The target is a bacterial mobilisation domain-containing protein from Pseudoalteromonas. Its site is a largely helical surface on which leucine, isoleucine and valine side chains are interspersed with polar and charged ones.

Target sequence: MDSPEHKKDYQKQYMAEFRKHHKRVELNFTLAEYRDFKKAAQQEKLTVSQTVKNMAMAYQQQHYFIPAELKEKLDTLHFLIRNVANNINQIAHRSNTLQVMVHENELLMELKKLEDLVTEYTLKGLKK

The starting binder is a 64-residue miniprotein of three helices: MSEIPEEAKSTSKGIKAIKKAIKQLKNPDEDKILEALDVLEKMLQTDDDDEFAKLFEEFKKIMQ

Computed backbone of the complex, before any changes:
């Protein structure tokens, strides 16, 4: 026979152990944001809290999570590459002859490919 | 009497900064990026239109 006192003690012990392994985060949503999450949660038969957690975990797995230090390096690299690309394109316009031999659209496309490759390379640096 | 244009100097510093950052990551794909950056540096430095166009063809091959 469990007494009310034993039941309370068990609940206290459970919550203490739970808090050792979990952290709680509280989020504020506008009413419009909450309505959208509630609609999505109802479609999946989940709580709003579980739905938001599932979406955040799925987003993290799809490589949109970038550590702050790596994001700063990536932002710096994007700025440098775009500055280099603009300057190379200006040089390509220095004569009518060069503009015929080097088409601006093609040059900009290849420089964009370089930017994308550097982004991919930088993100691969997350792998040890 | 003219020196290297300020845009060309700034761009060369930018390419060197990119190369340094790429080398610090030590990813096995870095050779392609460094090769492409080397070609861009040569394109920046030449005043010969035929050489610029030839270097751009080389850049396109690297980026395939």
């Amino acid at each position: 026979m469990d007494s009310p006192e034993h039941k309370k003690d068990y609940q206290k012990q459970y919550m203490a152990e739970f808090r050792k392994h979990h952290k709680r985060v509280e989020l504020n949503f506008t009413l419009a944001e909450y309505r959208d999450f509630k609609k999505a949660a109802q479609q999946e038969k989940l709580t709003v809290s579980q739905t938001v957690k599932n979406m955040a975990m799925a987003y993290q797995q799809q490589h949109y999570f970038i550590p702050a230090e790596l994001k700063e390096k990536l932002d710096t690299l994007h700025f440098l590459i775009r500055n280099v690309a603009n300057n190379i394109n200006q040089i390509a316009h220095r004569s009518n002859t060069l503009q015929v031999m080097v088409h601006e659209n093609e040059l900009l496309m290849e420089l964009k490919k370089l930017e994308d490759l550097v982004t991919e390379y930088t993100l691969k640096g997350l792998k040890k | 009497m003219s020196e290297i244009p300020e845009e060309a100097k700034s761009t060369s510093k930018g390419i060197k900064a990119i190369k340094k950052a790429i080398k610090q990551l030590k990813n096995p794909d870095e050779d392609k990026i460094l090769e492409a950056l080397d070609v861009l540096e040569k394109m920046l430095q030449t005043d010969d239109d035929d050489e610029f166009a030839k270097l751009f063809e080389e850049f396109k091959k690297i980026m395939q």

All structures and changes in binding described here are computed, and none is measured. Each design modifies the incumbent, the best binder up to that point, and every change is to a binder residue.

The first design combines E7→L and I22→V in helix 1. E7 only grazes the target's N87 and Q90, while I22 rests against target V118 and Y121 and has a backbone hydrogen bond to the latter. Predicted binding is greatly improved, and both changes are carried forward. L7 packs against target N87, Q90 and I91, and binder I4 also reaches I91, whereas V22 merely brushes target L77 in this model. Better nonpolar coverage of I91 is a plausible cause, although the design does not separate the two changes.

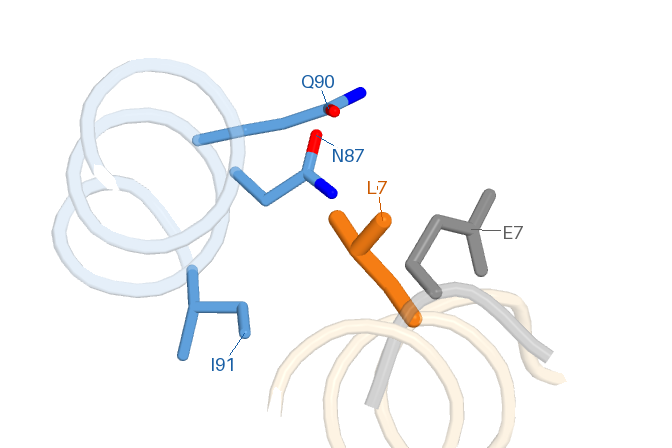
The E7→L change beside target N87, Q90 and I91, with the old side chain in gray, the new one in orange and target residues in blue. Each close-up shows one of several predicted models, with close polar atoms joined by dashes; the text counts only contacts that most of the models share.

The next design pairs L37→V in helix 2 with F52→P in helix 3. L37 has only marginal contact with target L114, and F52 lies against target A92, L98 and V102. The calculation strongly disfavors the pair. V37 remains marginal, and P52 only skims target L98, M101 and V102. Proline removes the aromatic ring and may disturb the helix, which makes it the likelier cause, but a cost from valine cannot be excluded.

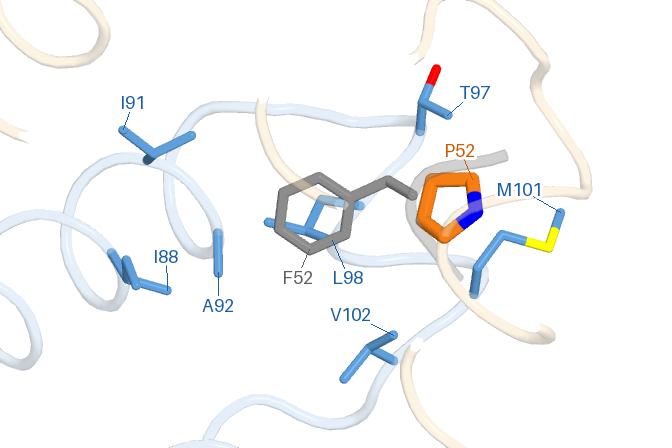
The F52→P change, with target residues including A92, L98, M101 and V102.

F56→M alters a helix 3 residue that spans target V102, E106, L107 and E110. Predicted binding is sharply reduced. Methionine retains only E106 and L107, and the binder shifts on the target, losing contacts as far away as helix 1. The broad, rigid ring probably seats helix 3 in a way that a flexible chain cannot.

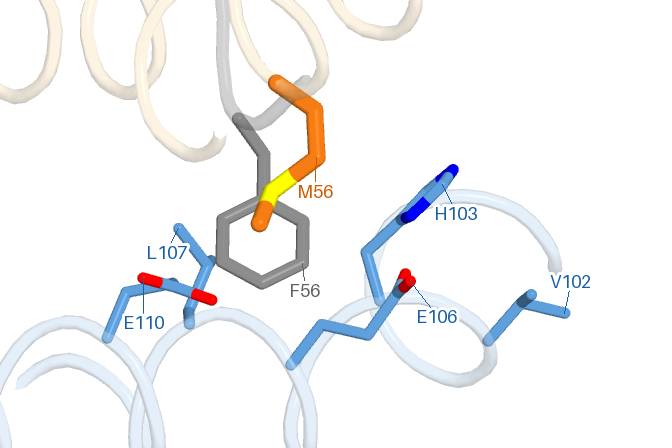
The F56→M change among target V102, H103, E106, L107 and E110.

L7→E restores the starting glutamate where leucine covers target N87, Q90 and I91, and F56→Y adds a hydroxyl to the ring lying against target V102, E106, L107 and E110. This design is strongly disfavored. The binder cannot be placed reliably, so its contacts offer no explanation. Lost nonpolar contact at position 7 and the cost of burying a hydroxyl at position 56 are both possible.

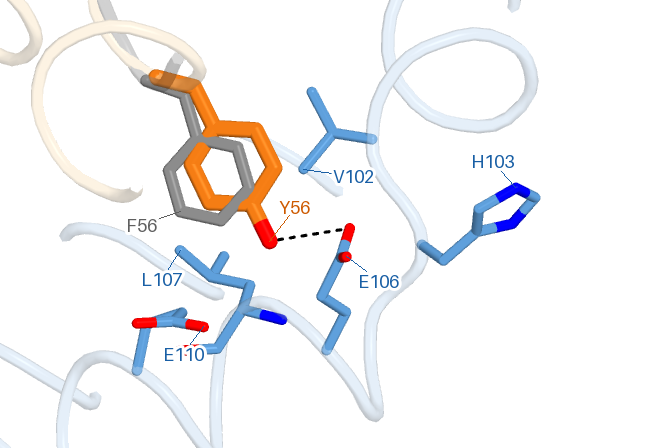
The F56→Y change, shown with target V102, H103, E106, L107 and E110.

T46→A falls in the loop between helices 2 and 3, where threonine makes a backbone hydrogen bond to target R94. Predicted binding is improved, and this design becomes the incumbent. Alanine keeps the bond, and binder D47 gains its own backbone bond to R94. In the binder's other loop, N27 adds a hydrogen bond to the backbone of target T122 and a contact with target K124. The smaller side chain may let the loop settle more closely, though any such effect is indirect.

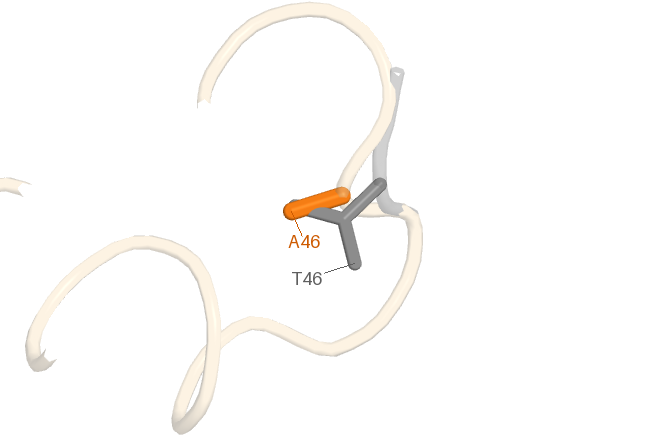
The T46→A change, with no target residue near enough to be drawn.

In helix 1, I18→T replaces an isoleucine that sits against target L80 and I81. The result is a large reduction in predicted binding. Threonine holds I81 but loses L80, and binder N27 gives up its newly gained contacts. A shorter side chain bearing a hydroxyl is probably a poor match for this aliphatic patch.

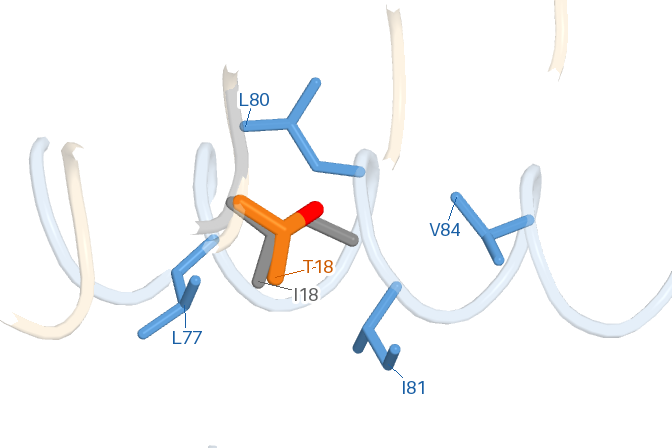
The I18→T change facing target L77, L80, I81 and V84.

L7→Y and M63→W introduce aromatic rings near the two ends of the binder chain. L7 contacts target N87, Q90 and I91, and M63 contacts target K113, L114 and L117. The combination is heavily disfavored, and no dependable arrangement of the complex emerges. Either ring may be too bulky for its position, but the cause remains unresolved.

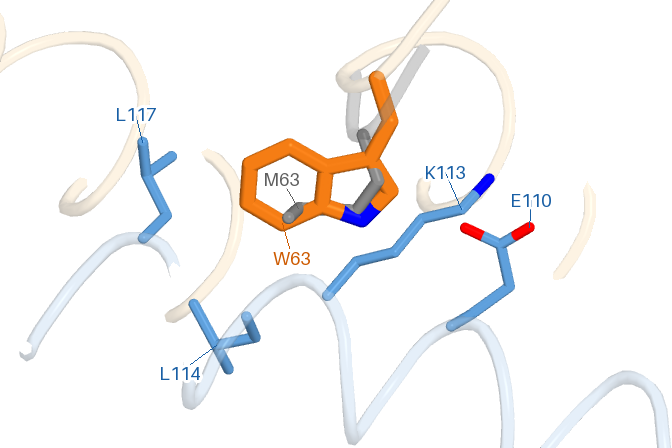
The M63→W change near target E110, K113, L114 and L117.

Another design joins P28→Q with K60→Y. P28, in the first loop, leans on target K124, while K60 in helix 3 lies along target E106 and E110 and forms a salt bridge with E106. Predicted binding falls steeply, and the binder's placement is uncertain. Tyrosine cannot supply a positive charge beside the glutamates, and glutamine lacks proline's restraint on the loop, so either loss could matter.

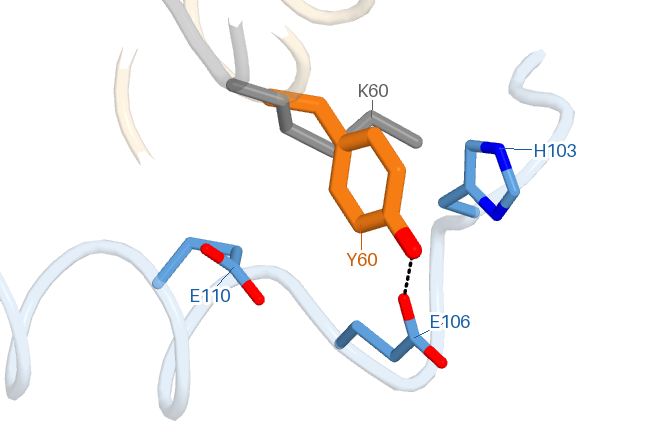
The K60→Y change opposite target H103, E106 and E110.

L37→V is next combined with A53→F. L37 lightly touches target L114, and A53 in helix 3 meets target M101. The calculation strongly disfavors this design and yields no trustworthy pose. There may be too little room for phenylalanine at position 53. However, L37→V is shared with an earlier disfavored pair, and valine's weaker preference for helices could contribute to both.

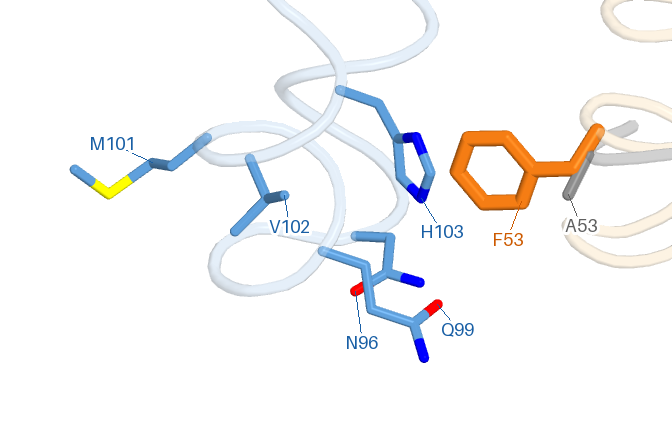
The A53→F change, with target N96, Q99, M101, V102 and H103.

N27→L and I33→Y both border target Y121. The loop residue N27 hydrogen-bonds to the target backbone at Y121 and T122 and touches K124, while I33 in helix 2 fits against target L117, V118 and Y121. Predicted binding is much reduced. L27 contacts V118 and Y121 without the hydrogen bonds, and Y33 lies on target L114 and L117 instead. Together the changes appear to undo a specific fit around Y121 for which new nonpolar contacts do not compensate.

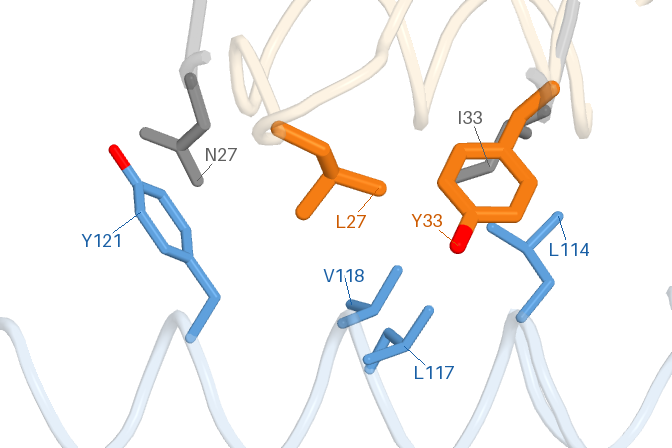
The N27→L and I33→Y changes with target L114, L117, V118 and Y121, the old binder being laid onto the new pose.

F59→T concerns a helix 3 ring that covers target E110, L111 and L114. The change is strongly disfavored by the calculation. Threonine makes no persistent contact with the target, and some helix 1 contacts also disappear. The position most likely needs a large hydrophobic side chain to reach the target's leucines.

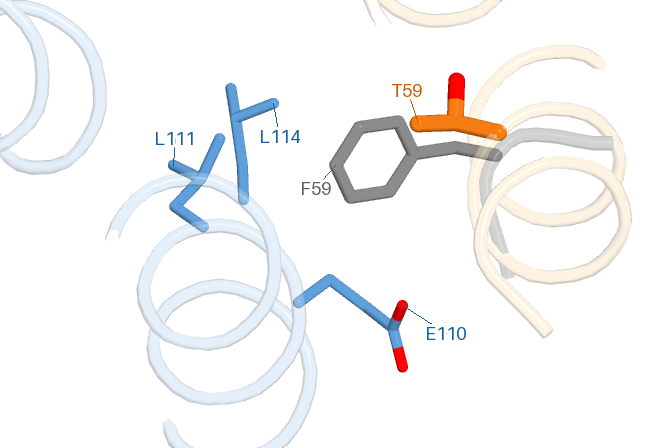
The F59→T change beside target E110, L111 and L114.

I15→M and I33→H replace two isoleucines, the former against target V84 and the latter against target L117, V118 and Y121. Predicted binding drops greatly, with no pose reliable enough to interpret. Histidine is more polar than isoleucine and may suit that hydrophobic patch poorly, though its effect cannot be separated from that of methionine.

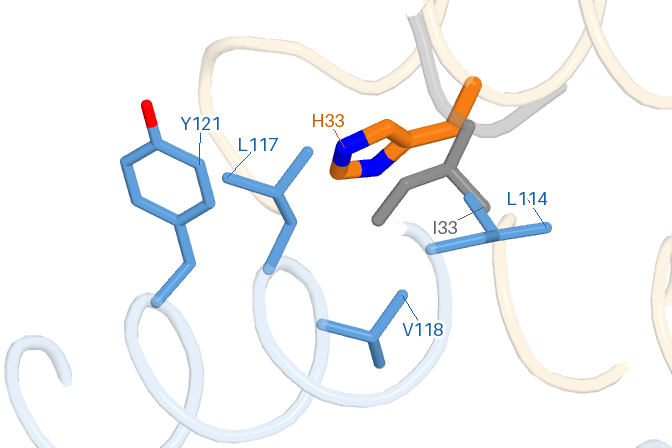
The I33→H change, shown with target L114, L117, V118 and Y121.

A21→G and L40→V each remove a carbon atom. A21 in helix 1 touches target L77, and L40 in helix 2 reaches target I88 and L111. The pair is heavily disfavored. G21 is left with faint contact to L77, and V40 only grazes target V84, I88 and L111. Looser packing is a likely reason, and both replacements also tend to make helices less stable.

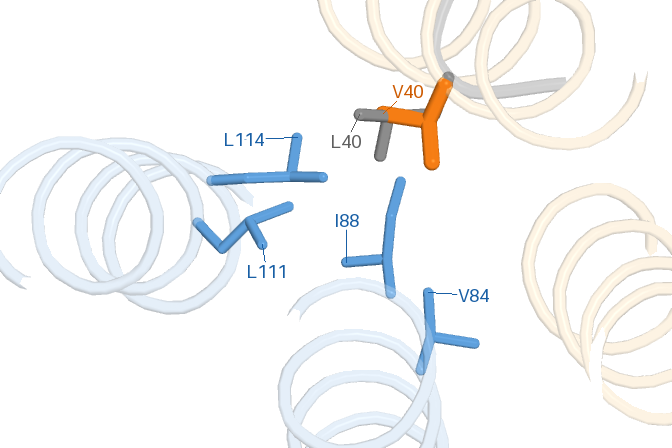
The L40→V change amid target V84, I88, L111 and L114.

L7→T changes only the leucine that lies across target N87, Q90 and I91. Predicted binding is reduced, though less severely than in the preceding design. Threonine keeps N87 and I91 but no longer packs against Q90. This comparison supports a contribution from leucine itself, probably through its longer reach and greater nonpolar surface.

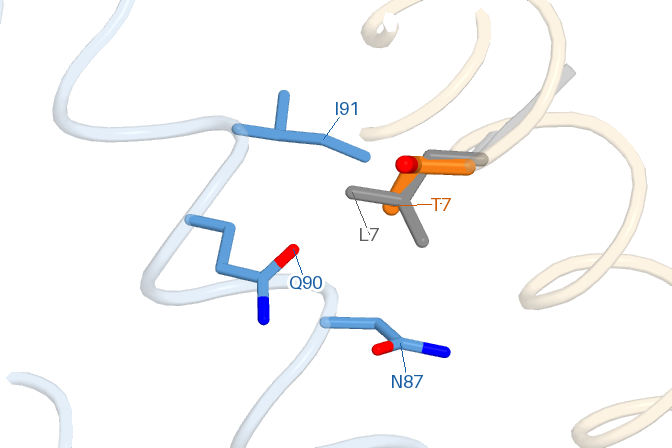
The L7→T change next to target N87, Q90 and I91.

I15→M is then paired with N27→P. I15 rests on target V84, and N27 hydrogen-bonds to the target backbone at Y121 and T122. A large loss of predicted binding follows. M15 still contacts V84, whereas P27 touches Y121 but forms none of the hydrogen bonds. Proline's inability to donate such bonds offers an explanation, although methionine, also present in an earlier disfavored pair, may share responsibility.

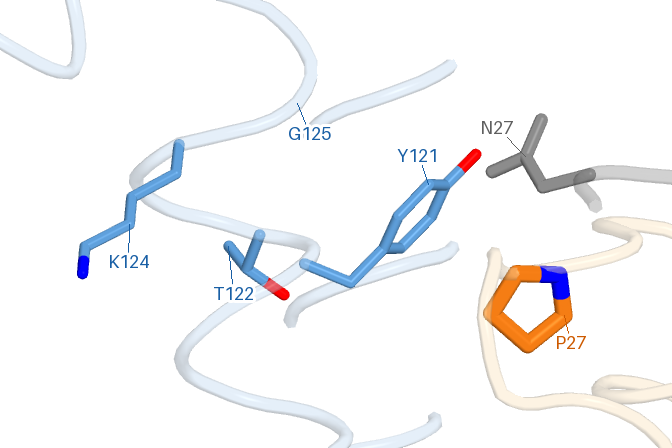
The N27→P change alongside target Y121, T122, K124 and G125.

F52→I puts a branched aliphatic side chain in place of the ring that contacts target A92, L98 and V102. The calculation disfavors it by a wide margin. Isoleucine meets target T97 and L98 but loses A92 and V102. Hydrophobicity alone thus seems insufficient, and a need for the ring's reach would also fit the earlier design with proline here.

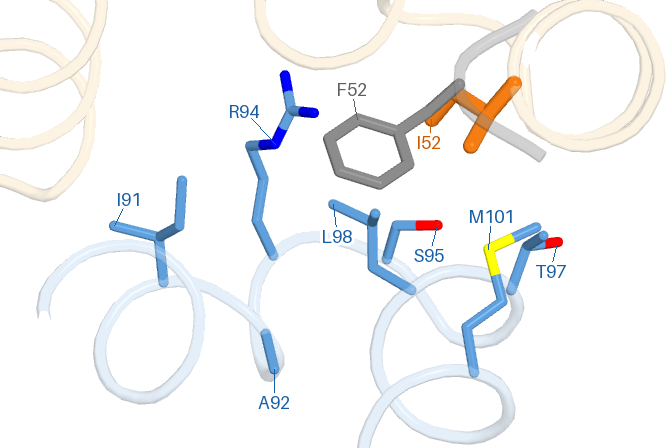
The F52→I change, with target residues including A92, T97 and L98.

V22→I, a return to the starting residue, is combined with I33→Y. In the incumbent, V22 packs against target Y121 and has a backbone hydrogen bond to it, and I33 contacts target L117, V118 and Y121. Predicted binding is greatly reduced. I22 now meets V118, Y33 meets L117 and V118, and neither retains Y121. Binder L25 also loses its packing on Y121, and binder N27 its hydrogen bonds to it. Both designs containing Y33 loosen the hold on this target residue, which suggests crowding by the added ring, but neither isolates that change.

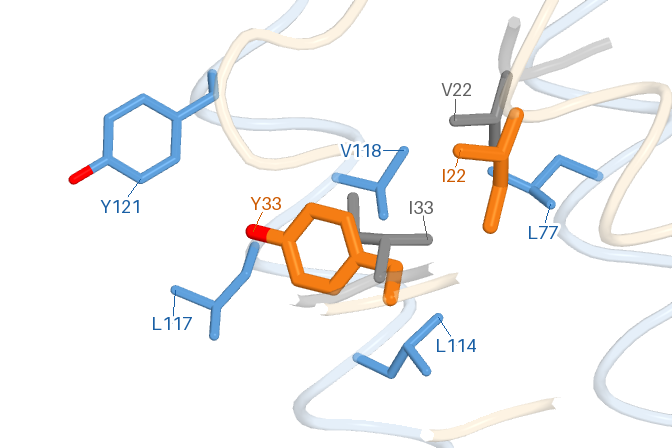
The I33→Y and V22→I changes with target L77, L114, L117, V118 and Y121.

The best design overall carries E7→L, I22→V and T46→A. Its predicted binding is greatly improved over that of the starting binder, and its interface is modelled with confidence.

Final sequence: MSEIPELAKSTSKGIKAIKKAVKQLKNPDEDKILEALDVLEKMLQADDDDEFAKLFEEFKKIMQ

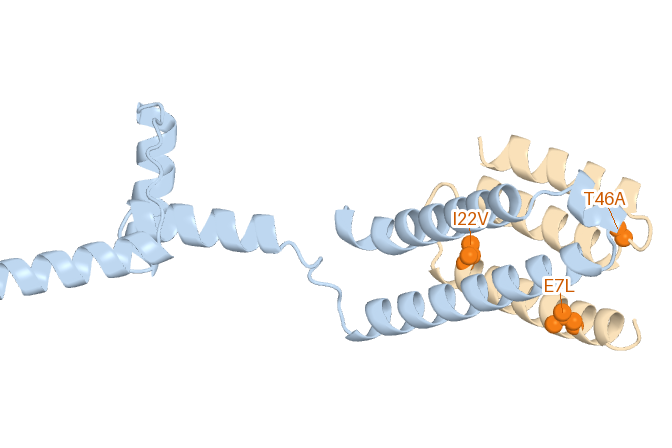
The whole final complex, with the target in pale blue, the binder in pale orange and the side chains that differ from the start as orange spheres.

Against this target, the predictions favor a closely fitted hydrophobic face with polar contacts at its edges. The clearest evidence is for phenylalanine at binder positions 52, 56 and 59, which together cover target side chains from A92 to L114, and for isoleucine at position 18 against target L80 and I81. Leucine is preferred to threonine at position 7, over target N87, Q90 and I91. Alanine is preferred to threonine at position 46, where the loop engages target R94 through backbone hydrogen bonds.

Paired changes give less certain support for keeping the binder's aliphatic I15, A21, I33 and L40, a hydrogen-bonding asparagine at position 27 beside target Y121 and T122, and a positive charge at position 60 opposite target E106. The predictions argue against shrinking the main hydrophobic side chains or making them polar, and against disturbing the contacts around target Y121. They also disfavor the designs that bring proline to binder position 27 or 52, or new aromatic rings to positions 7, 33, 53, 60 or 63, although each of these is seen only alongside another change.